Fitting a helical minibinder to a Clostridium carrier protein

The surface this binder covers is a hydrophobic stretch of helix and neighboring loops, lined with leucine, isoleucine and phenylalanine and bordered by acidic side chains. It belongs to a possible D-alanyl carrier protein from Clostridium, a member of the acyl carrier protein family.

Target sequence: MREKLIKIICQVKEDDSLKEKIEKSKDLLNEIDIDSLQLINIILKIEDELDVQIDFDEFDMDSLKSIDSLAKYINSKR

Starting binder, 72 residues: SRASRRELKEAYIRFVEFFEEVAEEIKDKEEIEEKLDKGYEEMVEEIETEEDREKLEAFFRFLLKIIEFFFQ

Predicted starting complex, target first:
């Protein structure tokens, strides 16, 4: 799960060098410099590639603190 | 149903494209939110099932949440 999510983020950012930074980050949005449009595209790409439905009413921005918190949330939707 | 899921996904993409257009021209947060609400109202009429309308509404509220987070 983590590797797939890291790959999706790198694809949207168009920068594969971010893999280590993403792995270690405790504030993904700020440390990876993800803007609003990039975030939306990441979320939609997750749904499409991982075949999950995100519950947008329950989606908490705190899930984006780390790759581990994001993976935990996505795994709960499988 | 897969046809319904595809229609919902297409609606998400169109809404994101609309958001991008609005955010490019308009810098006032409240005006962006007003335009998004109007766009949502037009798009929800095209969704056949109440279940999918609820999902589109949740996505719309998610976009508003993103605006609050990034524009302040």
């Amino acid at each position: 799960m983590r590797e797939k999510l890291i790959k999706i983020i790198c694809q949207v950012k168009e920068d594969d060098s971010l893999k280590e930074k993403i792995e270690k980050s405790k504030d993904l949005l700020n440390e990876i410099d993800i803007d609003s449009l990039q975030l939306i595209n990441i979320i939609l790409k997750i749904e499409d590639e991982l075949d999950v439905q995100i519950d947008f009413d329950e989606f908490d921005m705190d899930s984006l603190k780390s790759i581990d918190s994001l993976a935990k949330y996505i795994n709960s939707k499988r | 149903s897969r046809a319904s899921r595809r229609e919902l996904k297409e609606a998400y993409i169109r809404f994101v494209e609309f958001f991008e257009e609005v955010a490019e021209e308009i810098k006032d947060k409240e005006e962006i939110e007003e335009k998004l609400d109007k766009g949502y109202e037009e798009m929800v009429e095209e969704i056949e099932t109440e279940e999918d309308r609820e999902k589109l509404e949740a996505f719309f509220r998610f976009l508003l949440k993103i605006i609050e987070f990034f524009f302040q």

The binder lays its first and third helices across target residues L37, L39, I40, I43, L44 and F56, while its basic side chains pair with the target's D48, D51 and D57. Both chains have a phenylalanine at position 59. All structures and effects described here come from computational prediction, and none has been confirmed by experiment.

Each candidate is made from the template, meaning the best design so far, and compared with it. Its substitutions carry forward only if it becomes the new template.

1. D52->V/K65->R changes two residues in the binder's third helix. D52 has no consistent contact with the target, while K65 hydrogen bonds to the backbone of target F59. The predicted effect is positive, and this candidate becomes the template. V52 also stays clear of the target, but R65 bonds to the backbone of both target F56 and F59. Arginine's broad, donor-rich tip may suit that loop, although the gain could also come from position 52.

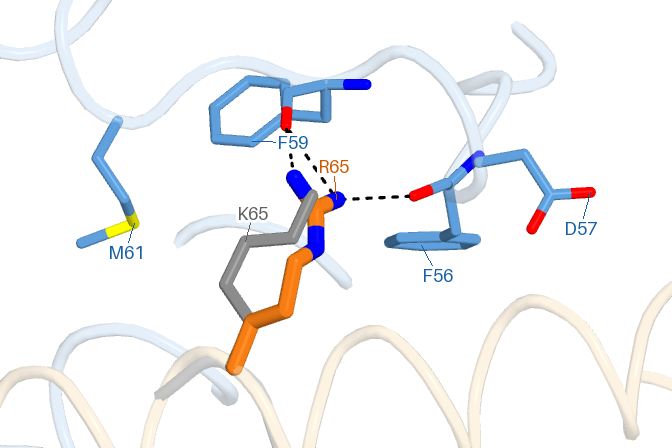
K65->R near target F56, D57, F59 and M61, with the old side chain in gray, the new one in orange and target residues in blue. Only one of the repeated predictions is pictured each time, with dashes for its possible hydrogen bonds; the discussion ignores those that don't recur across predictions.

2. F19->V/E20->D shortens two side chains on the first helix, where F19 rests against target L37 and I40, and E20 against L37. The candidate scores below the template. D20 still reaches target L37, but V19 makes no lasting contact, and binder V16 and I66 both lose target I40. The missing ring is the likelier cause, since valine appears too short to cover this patch.

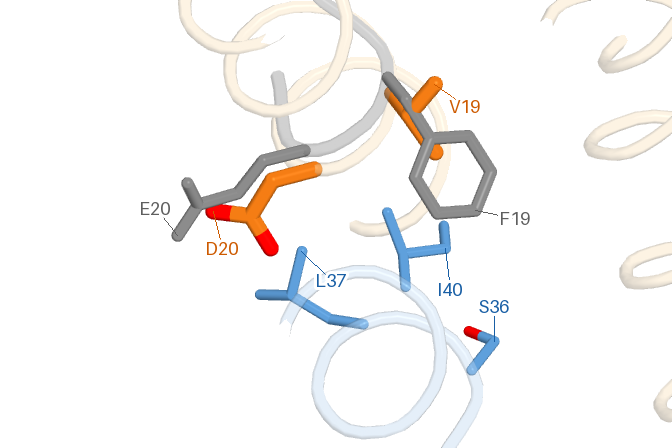
F19->V/E20->D beside target S36, L37 and I40.

3. F70->K replaces a ring near the end of the third helix that lies on target D35, S36 and L39. This is expected to reduce affinity sharply. The lysine finds no stable partner, even with an aspartate nearby, and binder F59 loses target L44. The site seems to reward a broad nonpolar surface more than a complementary charge.

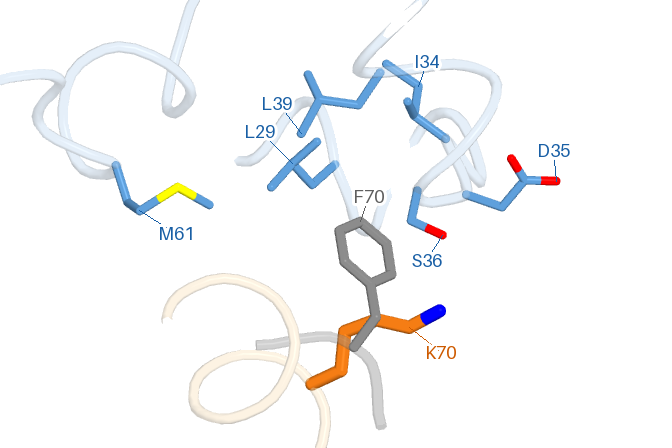
F70->K with target L29, I34, D35, S36, L39 and M61.

4. F59->M puts a flexible side chain where the binder's phenylalanine meets target L44 and F56. The substitution is computed to be highly unfavorable. Methionine keeps target F56 but gives up L44, and binder V16 comes away from target I40. Hydrophobicity alone is apparently insufficient here, and the ring's shape probably helps it span the gap between the target's helix and loop.

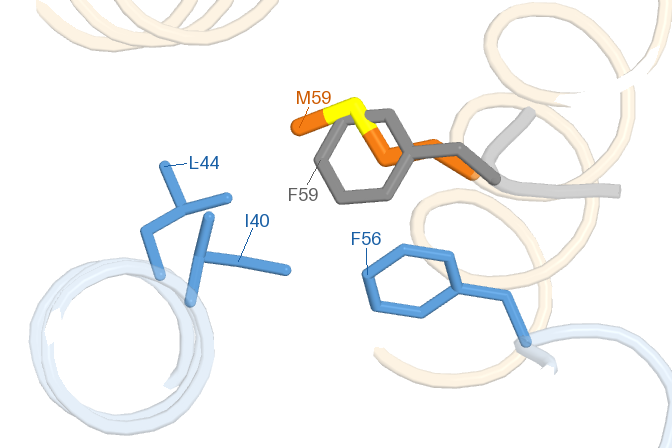
Binder F59->M beside target I40, L44 and F56.

5. I66->N/F70->T makes two third-helix positions polar. I66 sits against target S36, L39 and I40, and F70 against D35, S36 and L39. The predicted effect is negative. The binder shifts on the target, with N66 meeting target M61 and T70 only grazing S36. Binder R5 trades target D51 for E47 and the L44 backbone, while binder F19 loses target I40 and binder E20 loses target L37. The original hydrophobic pair may help hold the binder in register.

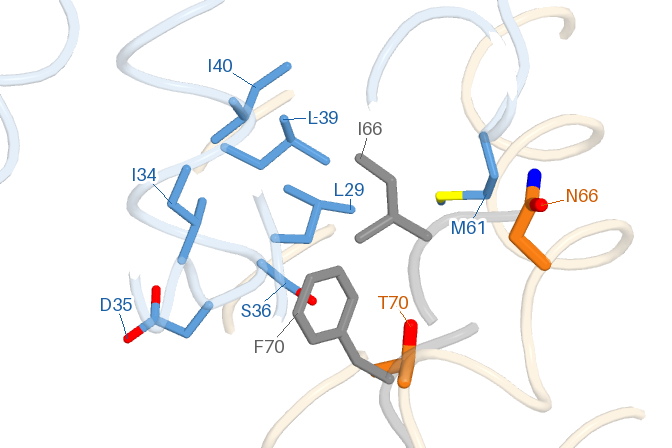
I66->N/F70->T near target D35, S36, L39, I40 and M61.

6. F62->L/I66->F moves an aromatic ring one turn along the third helix. In the template, F62 contacts target I43, F56 and F59, and I66 contacts target S36, L39 and I40. The pair is computed to be unfavorable. L62 loses target I43, while F66 spreads over target L39, I40, I43, F59 and M61. Binder K55 gains target E47, I54 and F56, but binder V16 and F19 lose I40. The relocated ring may crowd the first helix away, offsetting the new contacts.

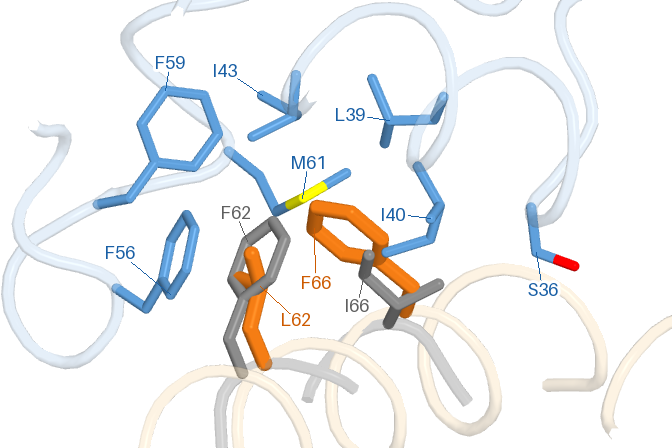
F62->L/I66->F among target L39, I40, I43, F56, F59 and M61.

7. E20->D/A58->S alters a glutamate that leans on target L37 and a third-helix alanine that just brushes target F56 and D57. It scores above the template and takes its place. Both new residues keep much the same contacts. Elsewhere, binder Y12 hydrogen bonds to target E47, and binder K55 forms a salt bridge with E47 and a hydrogen bond to the target's I54 backbone. These indirect gains may outweigh Y12 leaving target F56 and binder V16 leaving target I40. The tolerance for D20 also points to V19 as the problem in candidate 2.

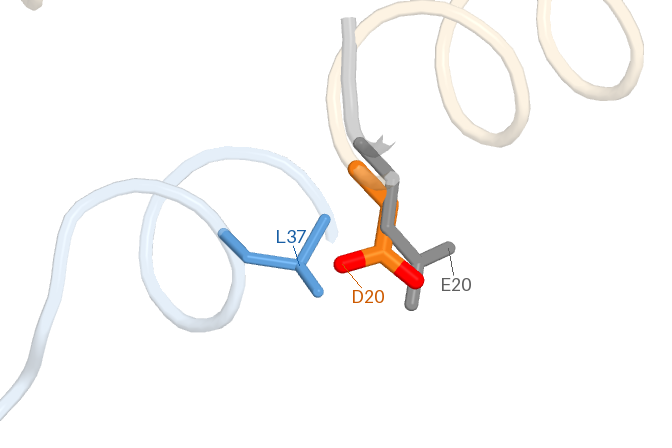
E20->D next to target L37.

8. F62->W enlarges the ring that sits among target I43, F56 and F59. The predicted effect is strongly negative. Tryptophan keeps those partners and adds target L39 and a hydrogen bond to the target's F59 backbone. Binder V16 and S58 gain contacts too, but binder F19 loses target L37 and I40, and binder Y12 loses target E47. The extra bulk plausibly fits only at the expense of the first helix's seating.

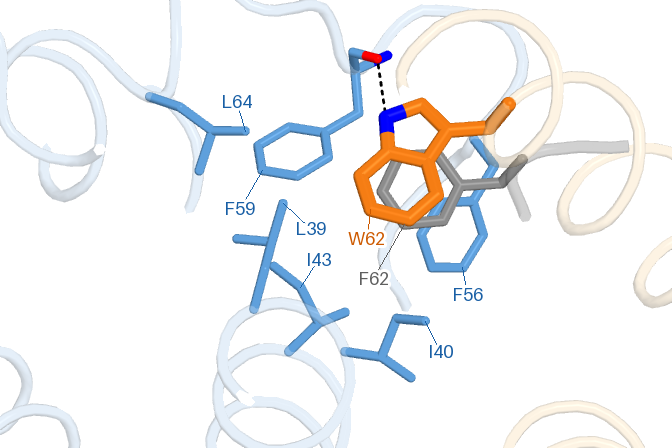
F62->W among target L39, I40, I43, F56 and F59.

9. Y12->H/F19->N replaces two first-helix aromatics. Y12 lies on target L44 and bonds to E47, while F19 covers target S36, L37 and I40. This candidate scores far below the template. H12 contacts target I40, N41 and L44, with its hydrogen bond now going to N41, and N19 only skims target S36 and L37. Lost hydrophobic cover is a reasonable explanation, though the two effects cannot be separated.

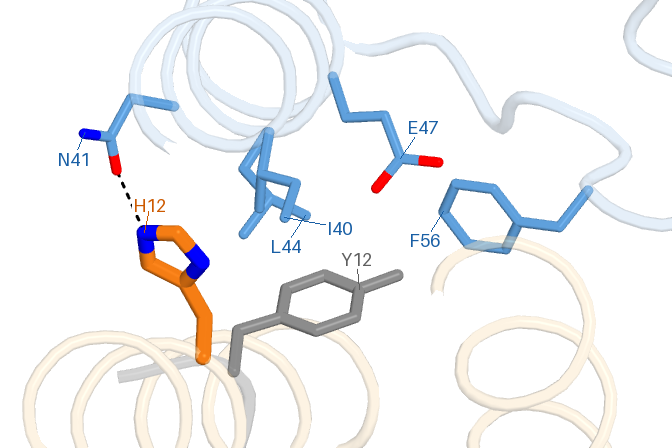
Y12->H with target I40, N41, L44, E47 and F56.

10. R65->V removes the arginine that bonds to the backbone of target F56 and F59. Predicted affinity is essentially unchanged, and the template keeps R65. Valine makes only glancing contact with target M61. The backbone bonds therefore look dispensable, which cautions against crediting them for the gain in candidate 1.

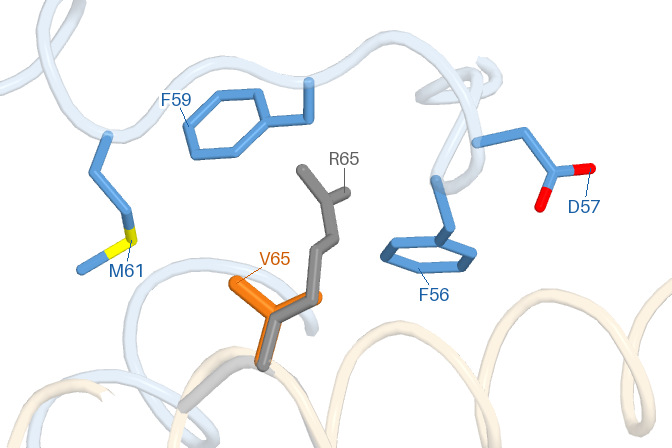
R65->V near target F56, D57, F59 and M61.

11. S58->Y/L63->M changes a serine at the edge of target F56 and D57 and a third-helix leucine resting on target I40. Together they are expected to reduce affinity substantially. Y58 now presses against F56 and D57, and M63 retains I40. However, binder Y12 and K55 both lose target E47, and K55 also loses the target's I54 backbone. The bulky tyrosine may displace this polar network, though methionine could share the blame.

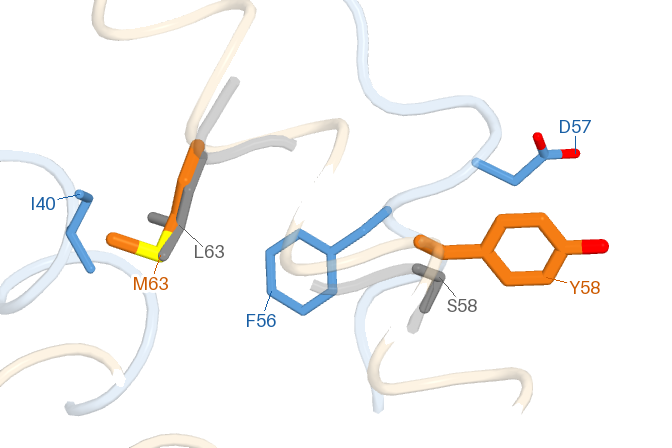
S58->Y/L63->M beside target I40, F56 and D57.

12. Y12->N/R61->K affects the tyrosine on target L44 and E47 and the third-helix arginine paired with target D57. The combination is computed to be very unfavorable. N12 hardly reaches L44, K61 has no settled partner, and binder K55 loses target E47, I54 and F56. Both replacements may simply be too short, even though lysine preserves the charge.

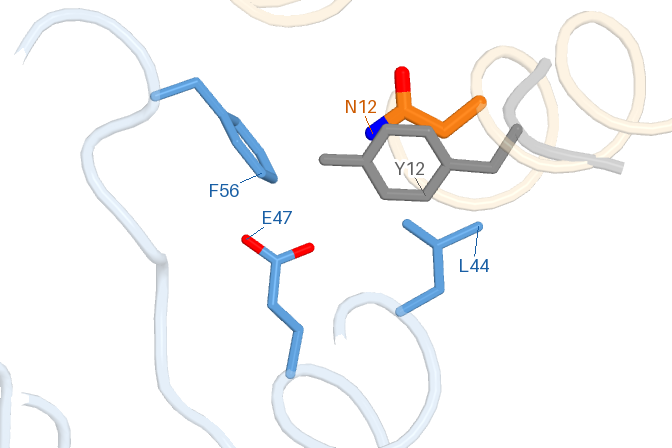
Y12->N facing target L44, E47 and F56.

13. K9->L/F69->L places leucines at opposite ends of the interface. K9 forms a salt bridge with target D48, and F69 lies against target L29 and M61. The result scores below the template. Each leucine keeps only faint contact with those partners, and binder Y12 and K55 lose their polar links to the target. Small packing gains by binder F62 and F70 apparently cannot make up for loosening both edges.

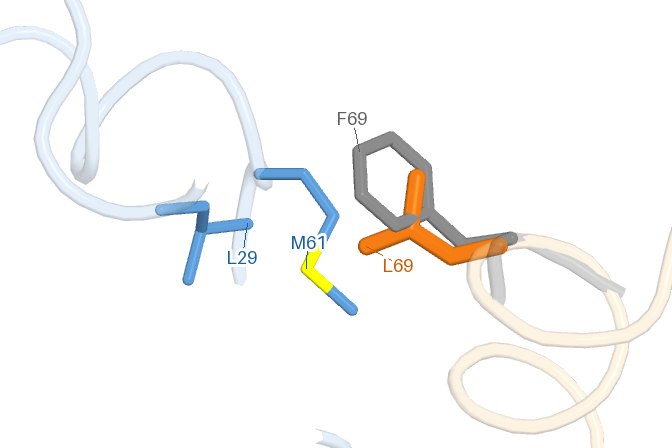
F69->L next to target L29 and M61.

14. F19->Y/F59->Y adds a hydroxyl to each of two binder rings, the first touching target S36, L37 and I40, the second target I40, L44 and F56. A large negative effect is predicted. Y19 hydrogen bonds to target S36 and keeps I40 but loses L37. Y59 loses target I40, and binder Y12 exchanges target E47 for F56. A hydroxyl may be costly in the nonpolar surroundings of binder position 59, although this pair alone cannot establish that.

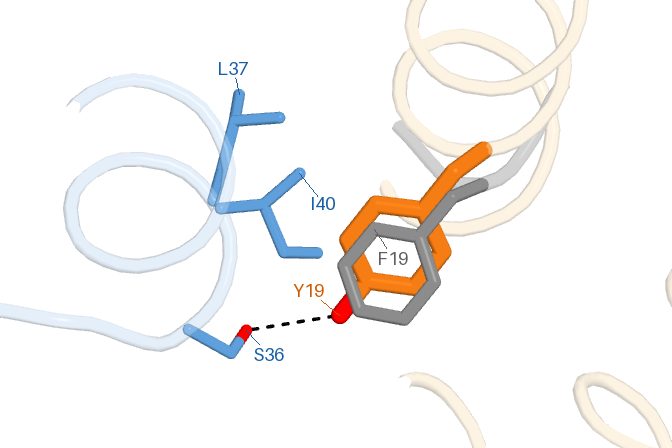
F19->Y beside target S36, L37 and I40.

15. Y12->A strips away the ring that contacts target L44 and the hydroxyl that bonds to target E47. It is expected to reduce affinity greatly. Alanine still touches L44, but the E47 bond disappears, as do the links from binder K55 to the target's I54 backbone and from binder R61 to target D57. This single substitution suggests that tyrosine helps organize the neighboring polar contacts, consistent with candidates 9 and 12.

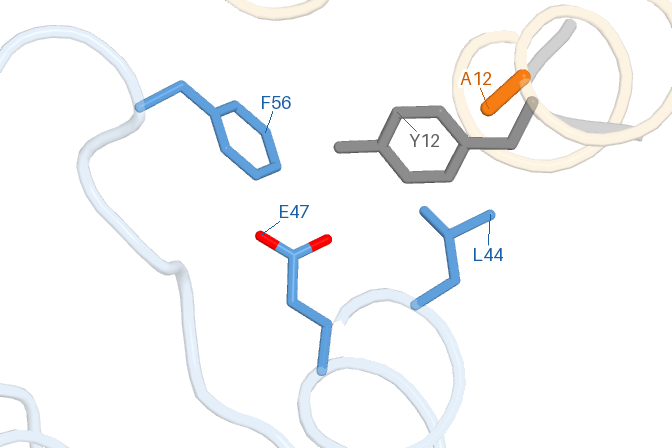
Y12->A facing target L44, E47 and F56.

16. L63->V trims a side chain that rests on target I40. The change is computed to be favorable, and V63 joins the template. Valine keeps the I40 contact, and binder F70 now also reaches target I34. A compact hydrophobic residue may let the third helix settle more snugly, though the contact changes are too modest to explain the gain fully.

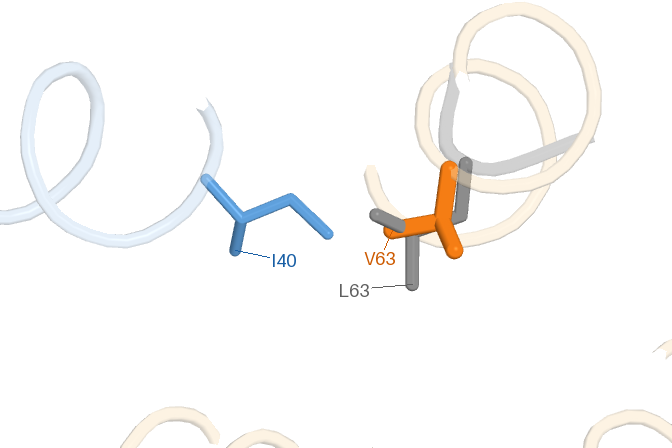
L63->V against target I40.

17. I26->T makes a binder loop residue more polar, at a position with no persistent target contact. The candidate scores about level with the template, so I26 stays. Threonine does not engage the target either, and its distance from the interface probably explains the neutral result.

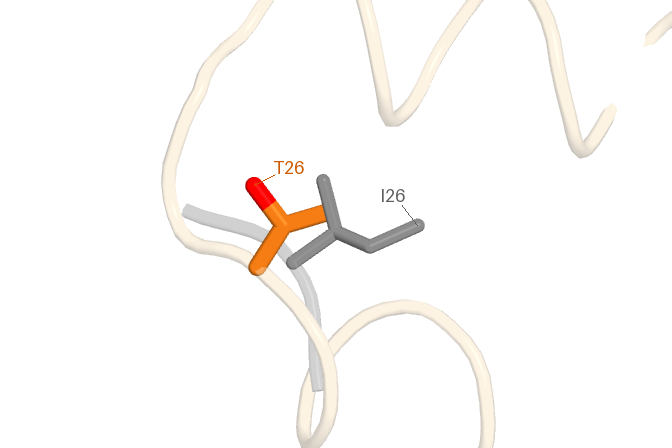
I26->T, with no target residue close enough to draw.

18. K55->E/V63->D introduces two acids into the third helix. K55 pairs with target E47, bonds to the I54 backbone and leans on F56, while V63 touches target I40. The predicted effect is heavily negative. E55 trades those partners for a hydrogen bond to target Q53, and D63 remains against I40. Binder Y12 loses target E47, and binder F19 loses target L37. Repulsion from the acidic rim and a charge placed against nonpolar surface are both plausible costs.

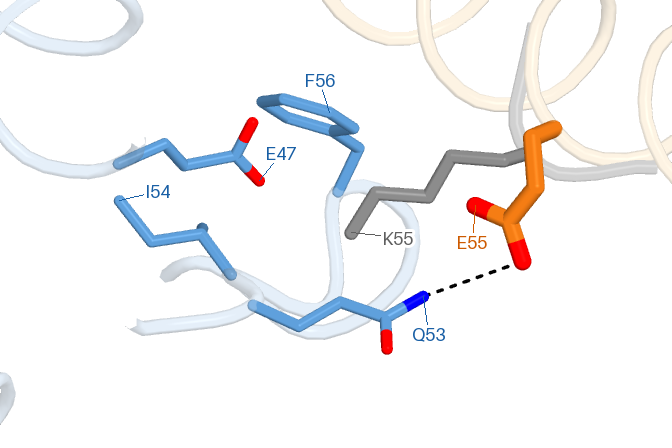
K55->E near target E47, Q53, I54 and F56.

19. F19->Y/I66->V modifies the ring on target L37 and I40 and the isoleucine on target S36, L39 and I40. The computed effect is neutral, and the template stands. Y19 keeps its partners and adds a hydrogen bond and packing with target S36, while V66 preserves the isoleucine's contacts. Both changes seem conservative enough to be tolerated, making binder Y59 the stronger suspect in candidate 14.

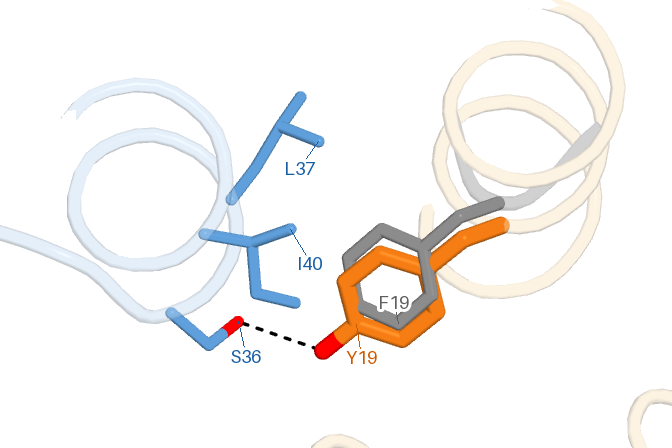
F19->Y with target S36, L37 and I40.

The best design overall is candidate 16, which carries E20->D/D52->V/A58->S/L63->V/K65->R. It scores far above the starting binder, and its interface is predicted with confidence.

Final sequence: SRASRRELKEAYIRFVEFFDEVAEEIKDKEEIEEKLDKGYEEMVEEIETEEVREKLESFFRFVLRIIEFFFQ

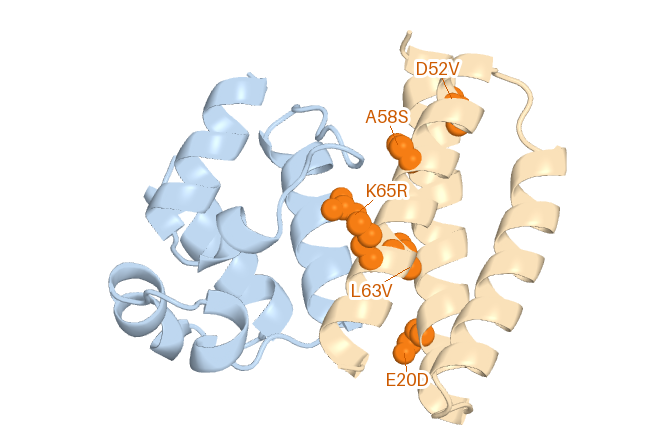
The final complex, with the target in pale blue, the binder in pale orange and side chains that differ from the start as orange spheres.

The predictions favor a binder that covers this target's hydrophobic patch with closely fitted aromatic rings. The clearest cases are binder F59 over target I40, L44 and F56, binder F62 among target I43, F56 and F59, and binder F70 beside target I34, D35, S36 and L39. Binder Y12 belongs with them, combining packing on target L44 with a hydrogen bond to E47. Paired substitutions give weaker support for phenylalanine or tyrosine at binder position 19 and phenylalanine at 69. Between the binder's rings, compact hydrophobic side chains are favored: valine at 63, and isoleucine or probably valine at 66.

Around the acidic rim, the favored design pairs binder R5, K9, K55 and R61 with target D51, D48, E47 and D57, respectively, although no candidate isolates one of these salt bridges. Binder positions 26 and 65 appear more forgiving. The predictions argue against shrinking the main rings, enlarging binder F62 to tryptophan, placing polar or charged groups on the hydrophobic core, and facing the rim with acids. Even a side chain that adds contacts can lower predicted affinity when the rest of the interface has to move to accommodate it.